Designing a minibinder for an M22 family peptidase

The target is an M22 (O-sialoglycoprotein endopeptidase) family peptidase from the Terrabacteria group, or possibly one domain of it: MYTLFIDTHYTELRLALFKNNEVWDQFIKCEGKHSEIFIPLLEELLEKNCVTFDDLSGIIIINGPGSFTGVRIGVVVSKLISYCKSVPLKVISYLQALALKYDNECLVGFKDRNGMFVGRFDKDHELIGDYFYLCNQELEDYPENIIEDEEINLDMVYQYLQNKSAVEPHFVKPIYVKKIEVDND

The starting binder is: ELEDELKEIVEEARDERDNLKDEKKDDDDDDDIFDDDLFIVRSIRERIKEEDLRKLKKKKEEEE

Backbone model:
């Protein structure tokens, strides 16, 4: 039985299969429009490994934050497969996935072209408050240290989620980060 | 149903995008959002149907 991992939150499209609690195979694509390459890559991954949707015992989805269209594609596919094939679905944000690598309370962020998505996590990797976004100028003046990262550890993500209950596909939604408003009043 | 849920996700994404990116416009992406989602949904459903048909055919052959 296999677990399918889907990450389409930003410019990198990553699909992976877990077998026997380990990464079995993966494809990473950094170029192309996600909506055009997602289905061919998914089919190639499954065909290469002789896996059907009935062979799936789980799905892990990165629900953002990130690009609107990218996050939505991954969320839509994961919900559809989970619903149609009764495959257990588990969710984690990209920032929480990064935070798993750090044992202390910290701010973790990943950059896009215009700034950085940021989250604060406690020592147990749980979000404190809300995710937020800092433009490049706000980053220059930000008073706290933010750990910039762009590489998740798939084995850590898998192990972390083993202790979490599957979620109903209906309740899985993309993370959209609110713009930080400058209050002059 | 599932299609209604997917429609809701797209509408929520559009609303949040407008709220967060008032200055940056990408008109081509806006026009294609629903078409891309529908293509993906159809593709996954077709794959599921194809797998189910192959499974039934294989089971019949093994019973003979």
């Amino acid at each position: 039985m296999y677990t399918l991992f889907i990450d389409t939150h930003y410019t990198e499209l990553r699909l992976a299969l877990f077998k026997n609690n380990e990464v079995w195979d993966q494809f990473i694509k950094c170029e192309g429009k996600h909506s055009e390459i997602f289905i061919p890559l998914l089919e190639e991954l499954l065909e290469k490994n002789c896996v059907t949707f009935d062979d799936l015992s789980g799905i892990i989805i990165i629900n953002g934050p990130g690009s609107f269209t990218g996050v939505r594609i991954g969320v839509v596919v994961s919900k559809l497969i989970s619903y149609c094939k009764s495959v257990p679905l588990k969710v984690i944000s990209y920032l929480q996935a990064l935070a798993l690598k750090y044992d202390n309370e910290c701010l973790v962020g990943f950059k896009d072209r215009n700034g950085m998505f940021v989250g604060r996590f406690d020592k147990d990797h749980e979000l404190i408050g809300d995710y937020f976004y800092l433009c490049n100028q706000e980053l220059e003046d930000y008073p706290e240290n933010i750990i910039e990262d762009e590489e998740i550890n798939l084995d850590m993500v898998y192990q972390y989620l083993q202790n979490k209950s599957a979620v109903e596909p209906h309740f899985v939604k993309p993370i959209y980060v609110k713009k930080i408003e400058v209050d002059n009043d | 149903e599932l299609e209604d849920e997917l429609k809701e996700i797209v509408e929520e994404a559009r609303d949040e995008r407008d709220n967060l990116k008032d200055e940056k416009k990408d008109d081509d992406d806006d026009d294609d959002i629903f078409d891309d989602d529908l293509f993906i949904v159809r593709s996954i459903r077709e794959r599921i149907k194809e797998e189910d048909l192959r499974k039934l055919k294989k089971k019949k052959e093994e019973e003979e």

All structures and changes in binding described here are a model's predictions, not experimental observations.

What happens with glutamate in place of the binder's Asp32, proline in place of Ile48 and alanine in place of Glu51? All lie in the second helix, where Asp32 forms a salt bridge with target Lys33, Ile48 packs against target Phe53, Cys84 and Lys85, and Glu51 touches target Thr52 and hydrogen-bonds to the Phe53 backbone. The variant is a poorer predicted binder and is dropped. It cannot be placed reliably on the target, so its contacts are unknown, though proline may disrupt the helix.

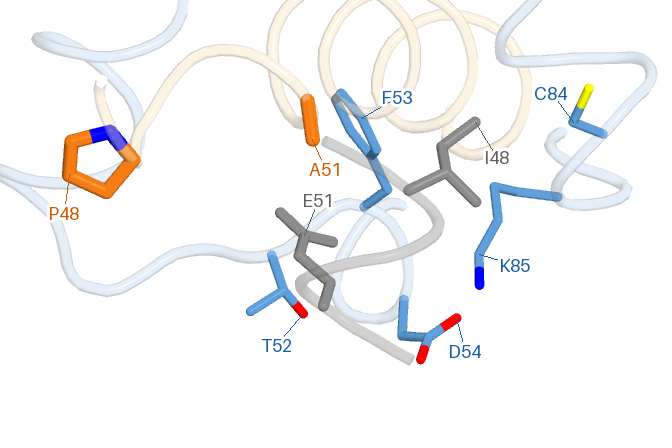
Alanine in place of Glu51 and proline in place of Ile48, overlaid on the earlier pose, with old side chains gray, new ones orange and target residues, including Phe53 and Cys84, blue. Here and below, any dashes link polar atoms that lie close in one sampled model; a bond that most other predictions lack is treated as absent in the text.

How does the binder fare with glutamine in place of Glu5, serine in place of Glu8, alanine in place of Ile48 and glutamate in place of Lys55? In the first helix, Glu5 hydrogen-bonds to target His170 and Glu8 has no stable partner. In the second, Ile48 lies against target Phe53 and Cys84, and Lys55 pairs with target Asp54. The predicted effect is negative, and the parent sequence stays. Again the pose is uncertain. Lost packing at 48 or an acid facing target Asp54 could be responsible.

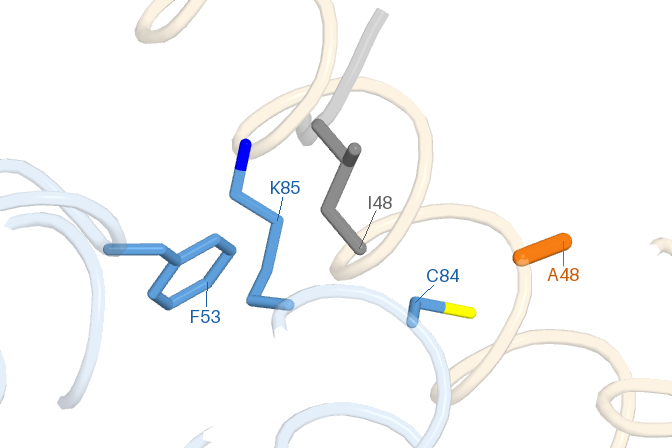
Alanine in place of Ile48, overlaid on the earlier pose near target Phe53, Cys84 and Lys85.

What does valine do in place of Asp37, a second-helix residue salt-bridged to target Arg72? The swap is expected to enhance affinity and is kept. Valine packs against target Val76, as the binder's Ile9 now does, while the binder's Glu16 takes up a salt bridge with Arg72. A nonpolar side chain probably suits this spot because it can cover a hydrophobic surface while another acid serves the arginine.

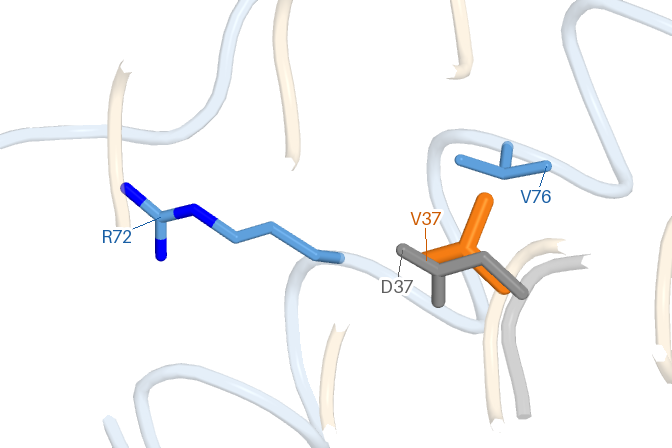
Valine in place of Asp37, with target Arg72 and Val76.

What follows from asparagine in place of Leu20, methionine in place of Arg47 and glutamine in place of Glu51? Leu20, in the first helix, rests on target Phe68. Arg47 pairs with target Glu43 and Glu47 and touches Phe53, where Glu51 bonds to the backbone. This is a better predicted binder and becomes the parent sequence. The pose shifts, Asn20 also reaches target Tyr176, Met47 packs against target Leu42, Glu43 and Phe53, and Gln51 retains the backbone bond. Nonpolar packing and less negative charge near target Asp54 may both help, but neither is tested alone.

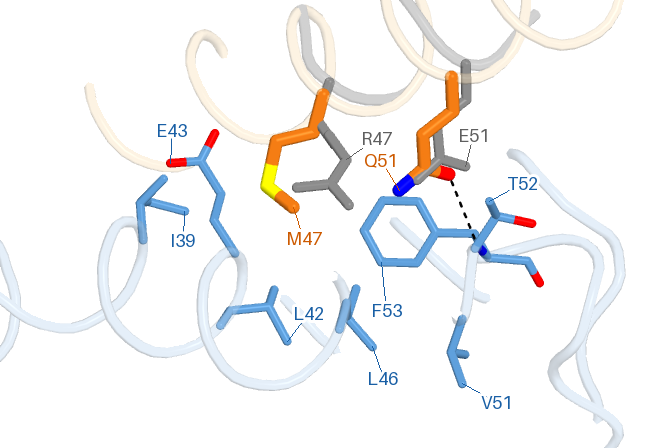
Methionine in place of Arg47 and glutamine in place of Glu51, with target Leu42, Glu43, Thr52 and Phe53.

Consider leucine in place of Asp30, valine in place of Ile44, leucine in place of Ile48 and glutamate in place of Gln51: how does affinity respond? Asp30, in the loop between the helices, grazes target Thr69. Ile44 packs against target Ile39, Val77 and Leu80, while Ile48 and Gln51 flank target Phe53. The predicted effect is strongly negative, so the swaps are discarded. In a shifted pose, Leu30 finds no lasting partner, Val44 loses Ile39 and Leu48 keeps its predecessor's contacts. Glu51 pairs with target Lys85 but also approaches target Asp54, and that repulsion may contribute.

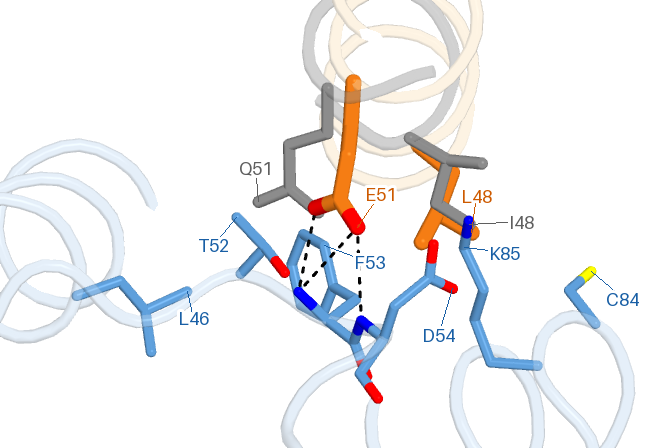
Glutamate in place of Gln51 and leucine in place of Ile48, with target Phe53, Asp54, Cys84 and Lys85.

What is the effect of proline in place of Glu5, which now leans on target Tyr83? Predicted affinity is about the same, and the parent sequence stays. Proline also touches Tyr83, and probably does little harm because it sits near the start of its helix, where it is most easily accommodated.

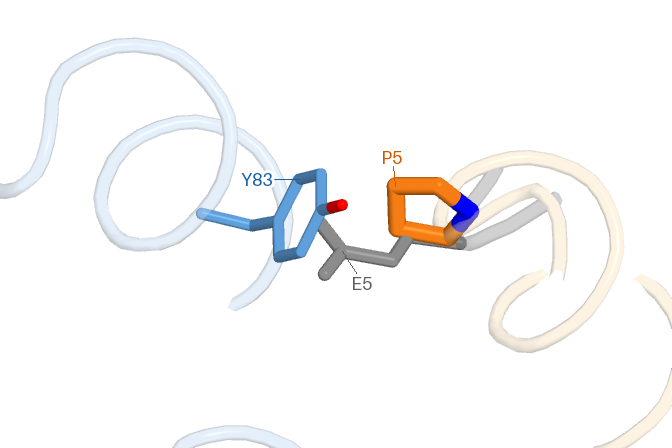
Proline in place of Glu5, beside target Tyr83.

And glutamine in place of Asn20, which contacts target Phe68 and Tyr176? The predicted effect is neutral, so asparagine remains. The longer amide keeps Phe68 but loses Tyr176, suggesting that this contact with the tyrosine matters little.

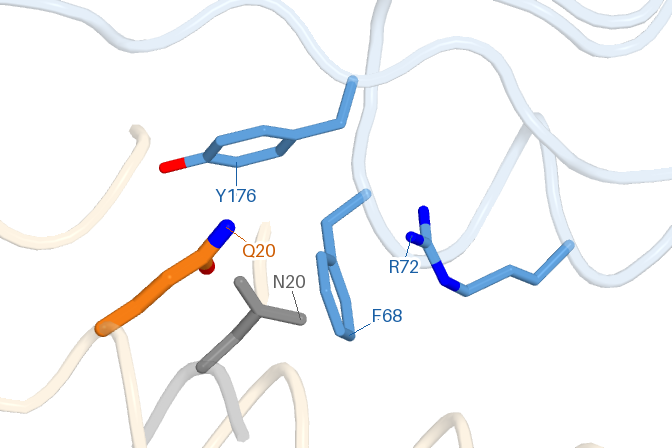
Glutamine in place of Asn20, with target Phe68, Arg72 and Tyr176.

What about asparagine in place of Glu23, a loop residue that packs against target Tyr176 and hydrogen-bonds to it? Expected affinity hardly moves, and the swap is not kept. Asparagine preserves the hydrogen bond without the packing, so neither length nor charge seems important here.

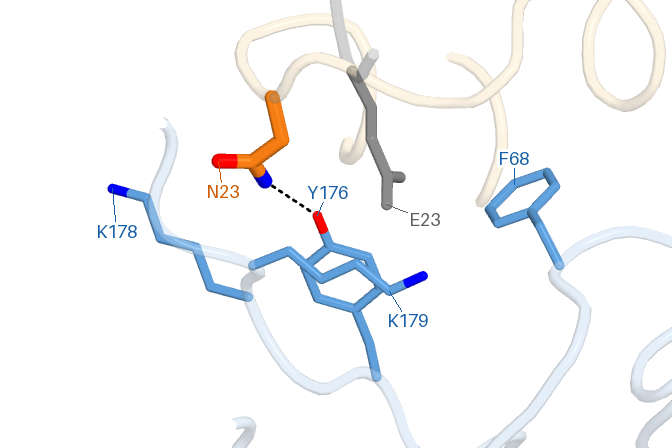
Asparagine in place of Glu23, with target Phe68, Tyr176, Lys178 and Lys179.

What comes of aspartate in place of Glu16, valine in place of Ile44 and tyrosine in place of Arg45? Glu16 pairs with target Arg72 and touches Pro174, Ile44 sits on target Ile39, Val77 and Leu80, and neighboring Arg45 has no regular partner. Together the swaps are expected to enhance affinity, and all are carried forward. Asp16 hydrogen-bonds to target Tyr176, Val44 exchanges Ile39 for target Ile81, and Tyr45 packs against Leu80. The ring plausibly adds hydrophobic cover, though the credit cannot be divided. Valine at 44 also appeared in a rejected variant, which shows how little a group's outcome says about one member.

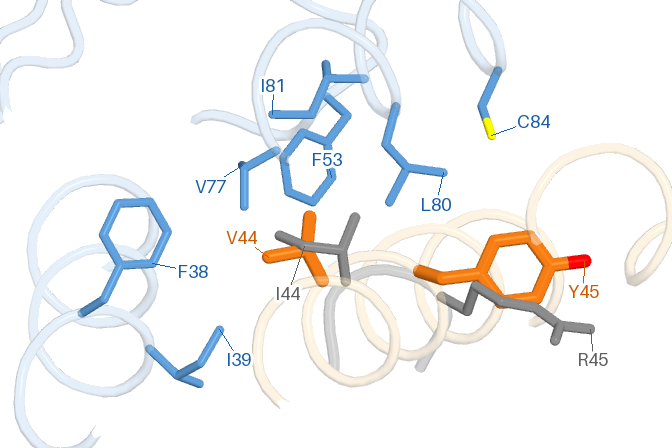
Valine in place of Ile44 and tyrosine in place of Arg45, with target Ile39, Val77, Leu80 and Ile81.

How does lysine behave in place of Ile33, which lies early in the second helix against target Thr69? The predicted effect is positive, and lysine joins the parent sequence. It only brushes Thr69, so the contacts do not explain the gain. Its positive charge might stabilize this very acidic stretch of the binder.

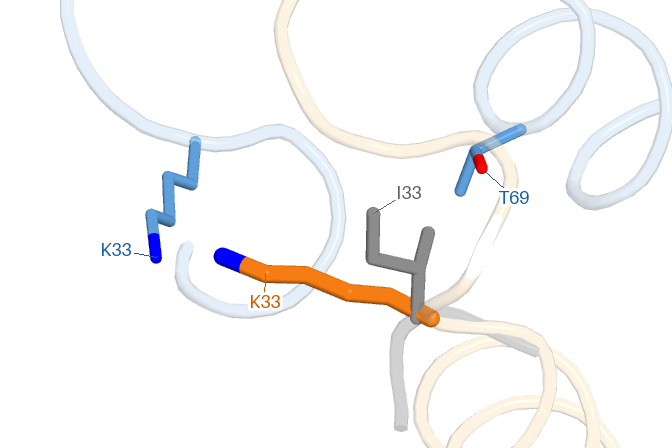
Lysine in place of the binder's Ile33, with target Lys33 and Thr69.

What results from valine in place of Glu8, alanine in place of Ile9, glutamate in place of Asp36 and valine in place of Ile40? Glu8 hydrogen-bonds to target Tyr83, and Ile9 touches target Lys79, Leu80 and Tyr83. On the second helix, Asp36 meets target Ser35, and Ile40 contacts target Ser35, Phe38 and Ile39. The variant is a better predicted binder and replaces the parent sequence. Val8 packs against Tyr83, which now hydrogen-bonds to the binder's Glu12, and Ala9 retains only Leu80. Glu36 forms a salt bridge with target Lys33 and a hydrogen bond with Ser35, and Val40 adds target Ile73. Smaller side chains may let the helices settle closer while the longer acid reaches its partners.

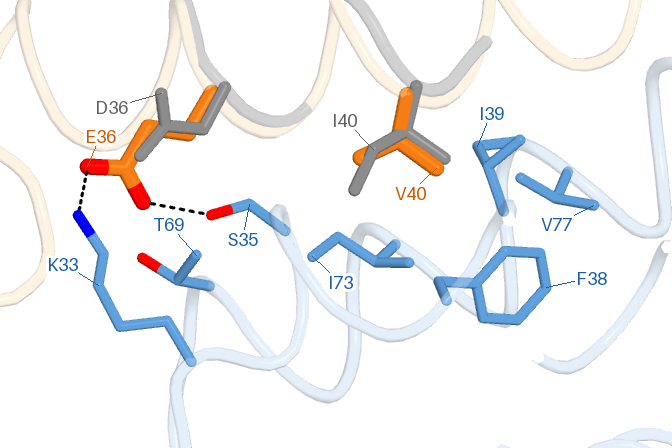
Valine in place of Ile40 and glutamate in place of Asp36, with target Lys33, Ser35, Phe38, Ile39 and Ile73.

Where do methionine in place of Leu2, asparagine in place of Asp16 and arginine in place of Asp28 lead? Leu2 skims target Cys84, and Asp16 bonds to target Tyr176. In the loop, Asp28 lies against target Ser67 and hydrogen-bonds to the Phe68 backbone and Thr69. The variant is expected to reduce affinity sharply and is set aside. Met2 packs against Cys84, and Asn16 touches target Lys173 and Tyr176 without the hydrogen bond. Arg28 holds none of the aspartate's contacts, and the binder's Asp29 loses its salt bridge with target Arg72. Release of the loop is the likeliest cause, although it is not isolated.

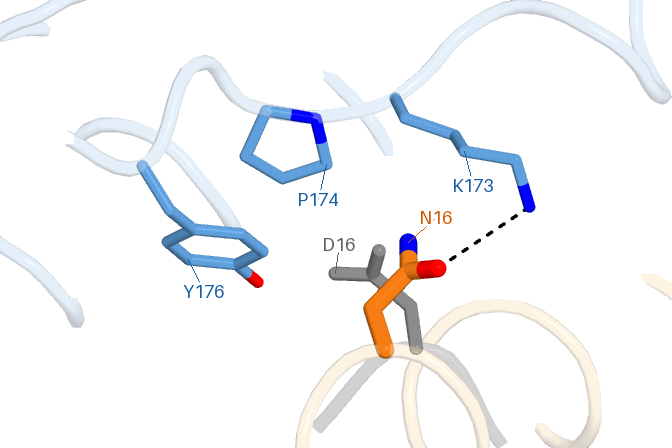
Asparagine in place of Asp16, with target Lys173, Pro174 and Tyr176.

What happens with proline in place of Ala13, histidine in place of Arg17 and histidine in place of Asp26? Midway along the first helix, Ala13 rests on target Val76, and Arg17 lies against the like-charged target Arg72. Asp26, in the loop, just reaches target Phe68. This is a much poorer predicted binder, and the parent sequence stands. The pose shifts, none of the new residues holds a contact, and the binder's Glu5, Val8 and Ala9 lose packing. Proline probably distorts the helix, whose middle depends on backbone hydrogen bonds that it cannot donate.

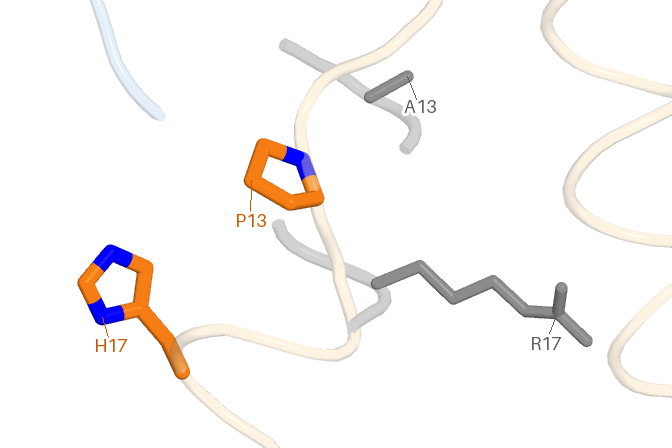
Proline in place of Ala13 and histidine in place of Arg17, with the old binder overlaid on the new pose and no target residue near enough to draw.

In the present parent sequence, what does proline do in place of Glu5, now touching target Tyr83 and Cys84? Predicted affinity is essentially unchanged, and glutamate stays. Proline keeps both contacts, again consistent with a forgiving position near the start of the helix.

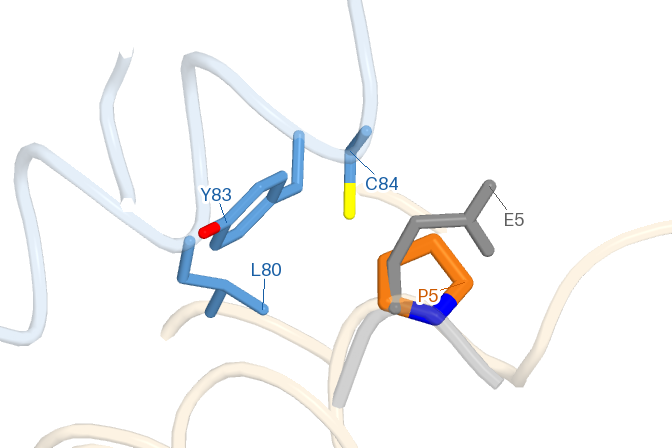
Proline in place of Glu5, with target Leu80, Tyr83 and Cys84.

How do glutamine in place of the binder's Lys33, methionine in place of Phe34 and isoleucine in place of Val44 fare? The lysine grazes target Thr69, Phe34 packs against target Arg72, and Val44 nestles among target Ile39, Phe53, Val77, Leu80 and Ile81. The predicted effect is negative, and none is kept. Gln33 gains a hydrogen bond to Thr69, but Met34 scarcely reaches Arg72, Ile44 trades Phe53 for target Phe38, and the binder's Asp28 lets go of target Phe68. Losing an aromatic ring beside the arginine and loosening the loop may outweigh the new bond.

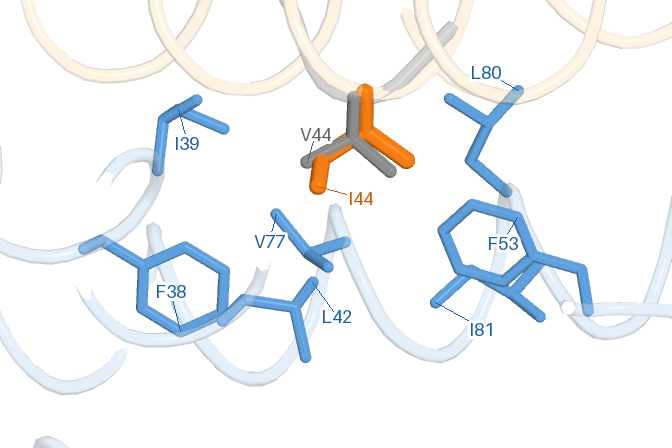
Isoleucine in place of Val44, with target Phe38, Ile39, Phe53, Val77, Leu80 and Ile81.

What is the outcome with isoleucine in place of Ala9, phenylalanine in place of Arg17, leucine in place of the binder's Lys33 and threonine in place of Ile48? The old residues touch target Leu80, Arg72 and Thr69, respectively, with Ile48 on target Phe53, Ile81 and Cys84. The swaps are expected to reduce affinity and are dropped. Ile9 adds target Lys79 and Tyr83, Phe17 moves to target Phe68, Leu33 still only skims Thr69, and Thr48 retains just Phe53. The binder's Leu6 loses Leu80, and its Val8 and Glu12 lose their hold on Tyr83. Extra bulk at 9 may displace the first helix, while threonine covers less hydrophobic surface.

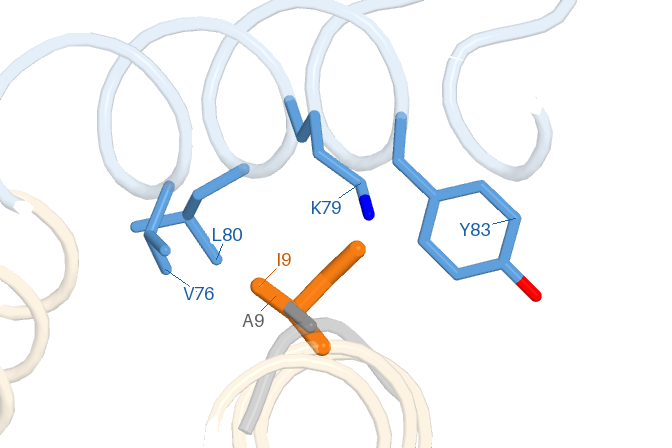
Isoleucine in place of Ala9, with target Val76, Lys79, Leu80 and Tyr83.

The best design is the parent sequence established when Val8, Ala9, Glu36 and Val40 came in. It is a far better predicted binder than the starting design, with a confidently modelled interface: ELEDELKVAVEEARDDRDNNKDEKKDDDDDDDKFDEVLFVVRSVYEMIKEQDLRKLKKKKEEEE

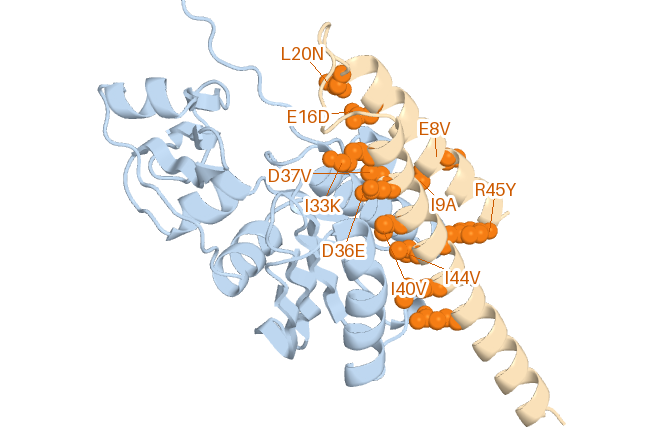
The final complex, with the target pale blue, the binder pale orange and side chains that differ from the start as orange spheres.

The predictions favor a nonpolar face on the second helix, covering the target's hydrophobic surface from Ile39 and Phe53 across to Ile73, Val76, Val77, Leu80, Ile81 and Cys84. Binder positions 37, 40, 41 and 44 carry compact valines, with tyrosine at 45, methionine at 47 and isoleucine at 48. On the first helix, small alanines at 9 and 13 fit against target Leu80 and Val76. Only valine at 37 and lysine at 33 improve predicted binding as single swaps, so the other preferences are less certain.

Around this core, the model favors polar partners: binder Glu12 for target Lys79 and Tyr83, Asp16 for target Tyr176, Asp28 for target Phe68 and Thr69, Asp29 for target Arg72, Glu36 for target Lys33 and Ser35, and a neutral Gln51 for the target's Phe53 backbone. Binder positions 5, 20 and 23 tolerate the single swaps tried in the best designs of their time. The predictions argue against proline in mid-helix, arginine at 28, an acid at 51 or 55 near target Asp54, and replacing Ile48, although each of these is seen only alongside other swaps.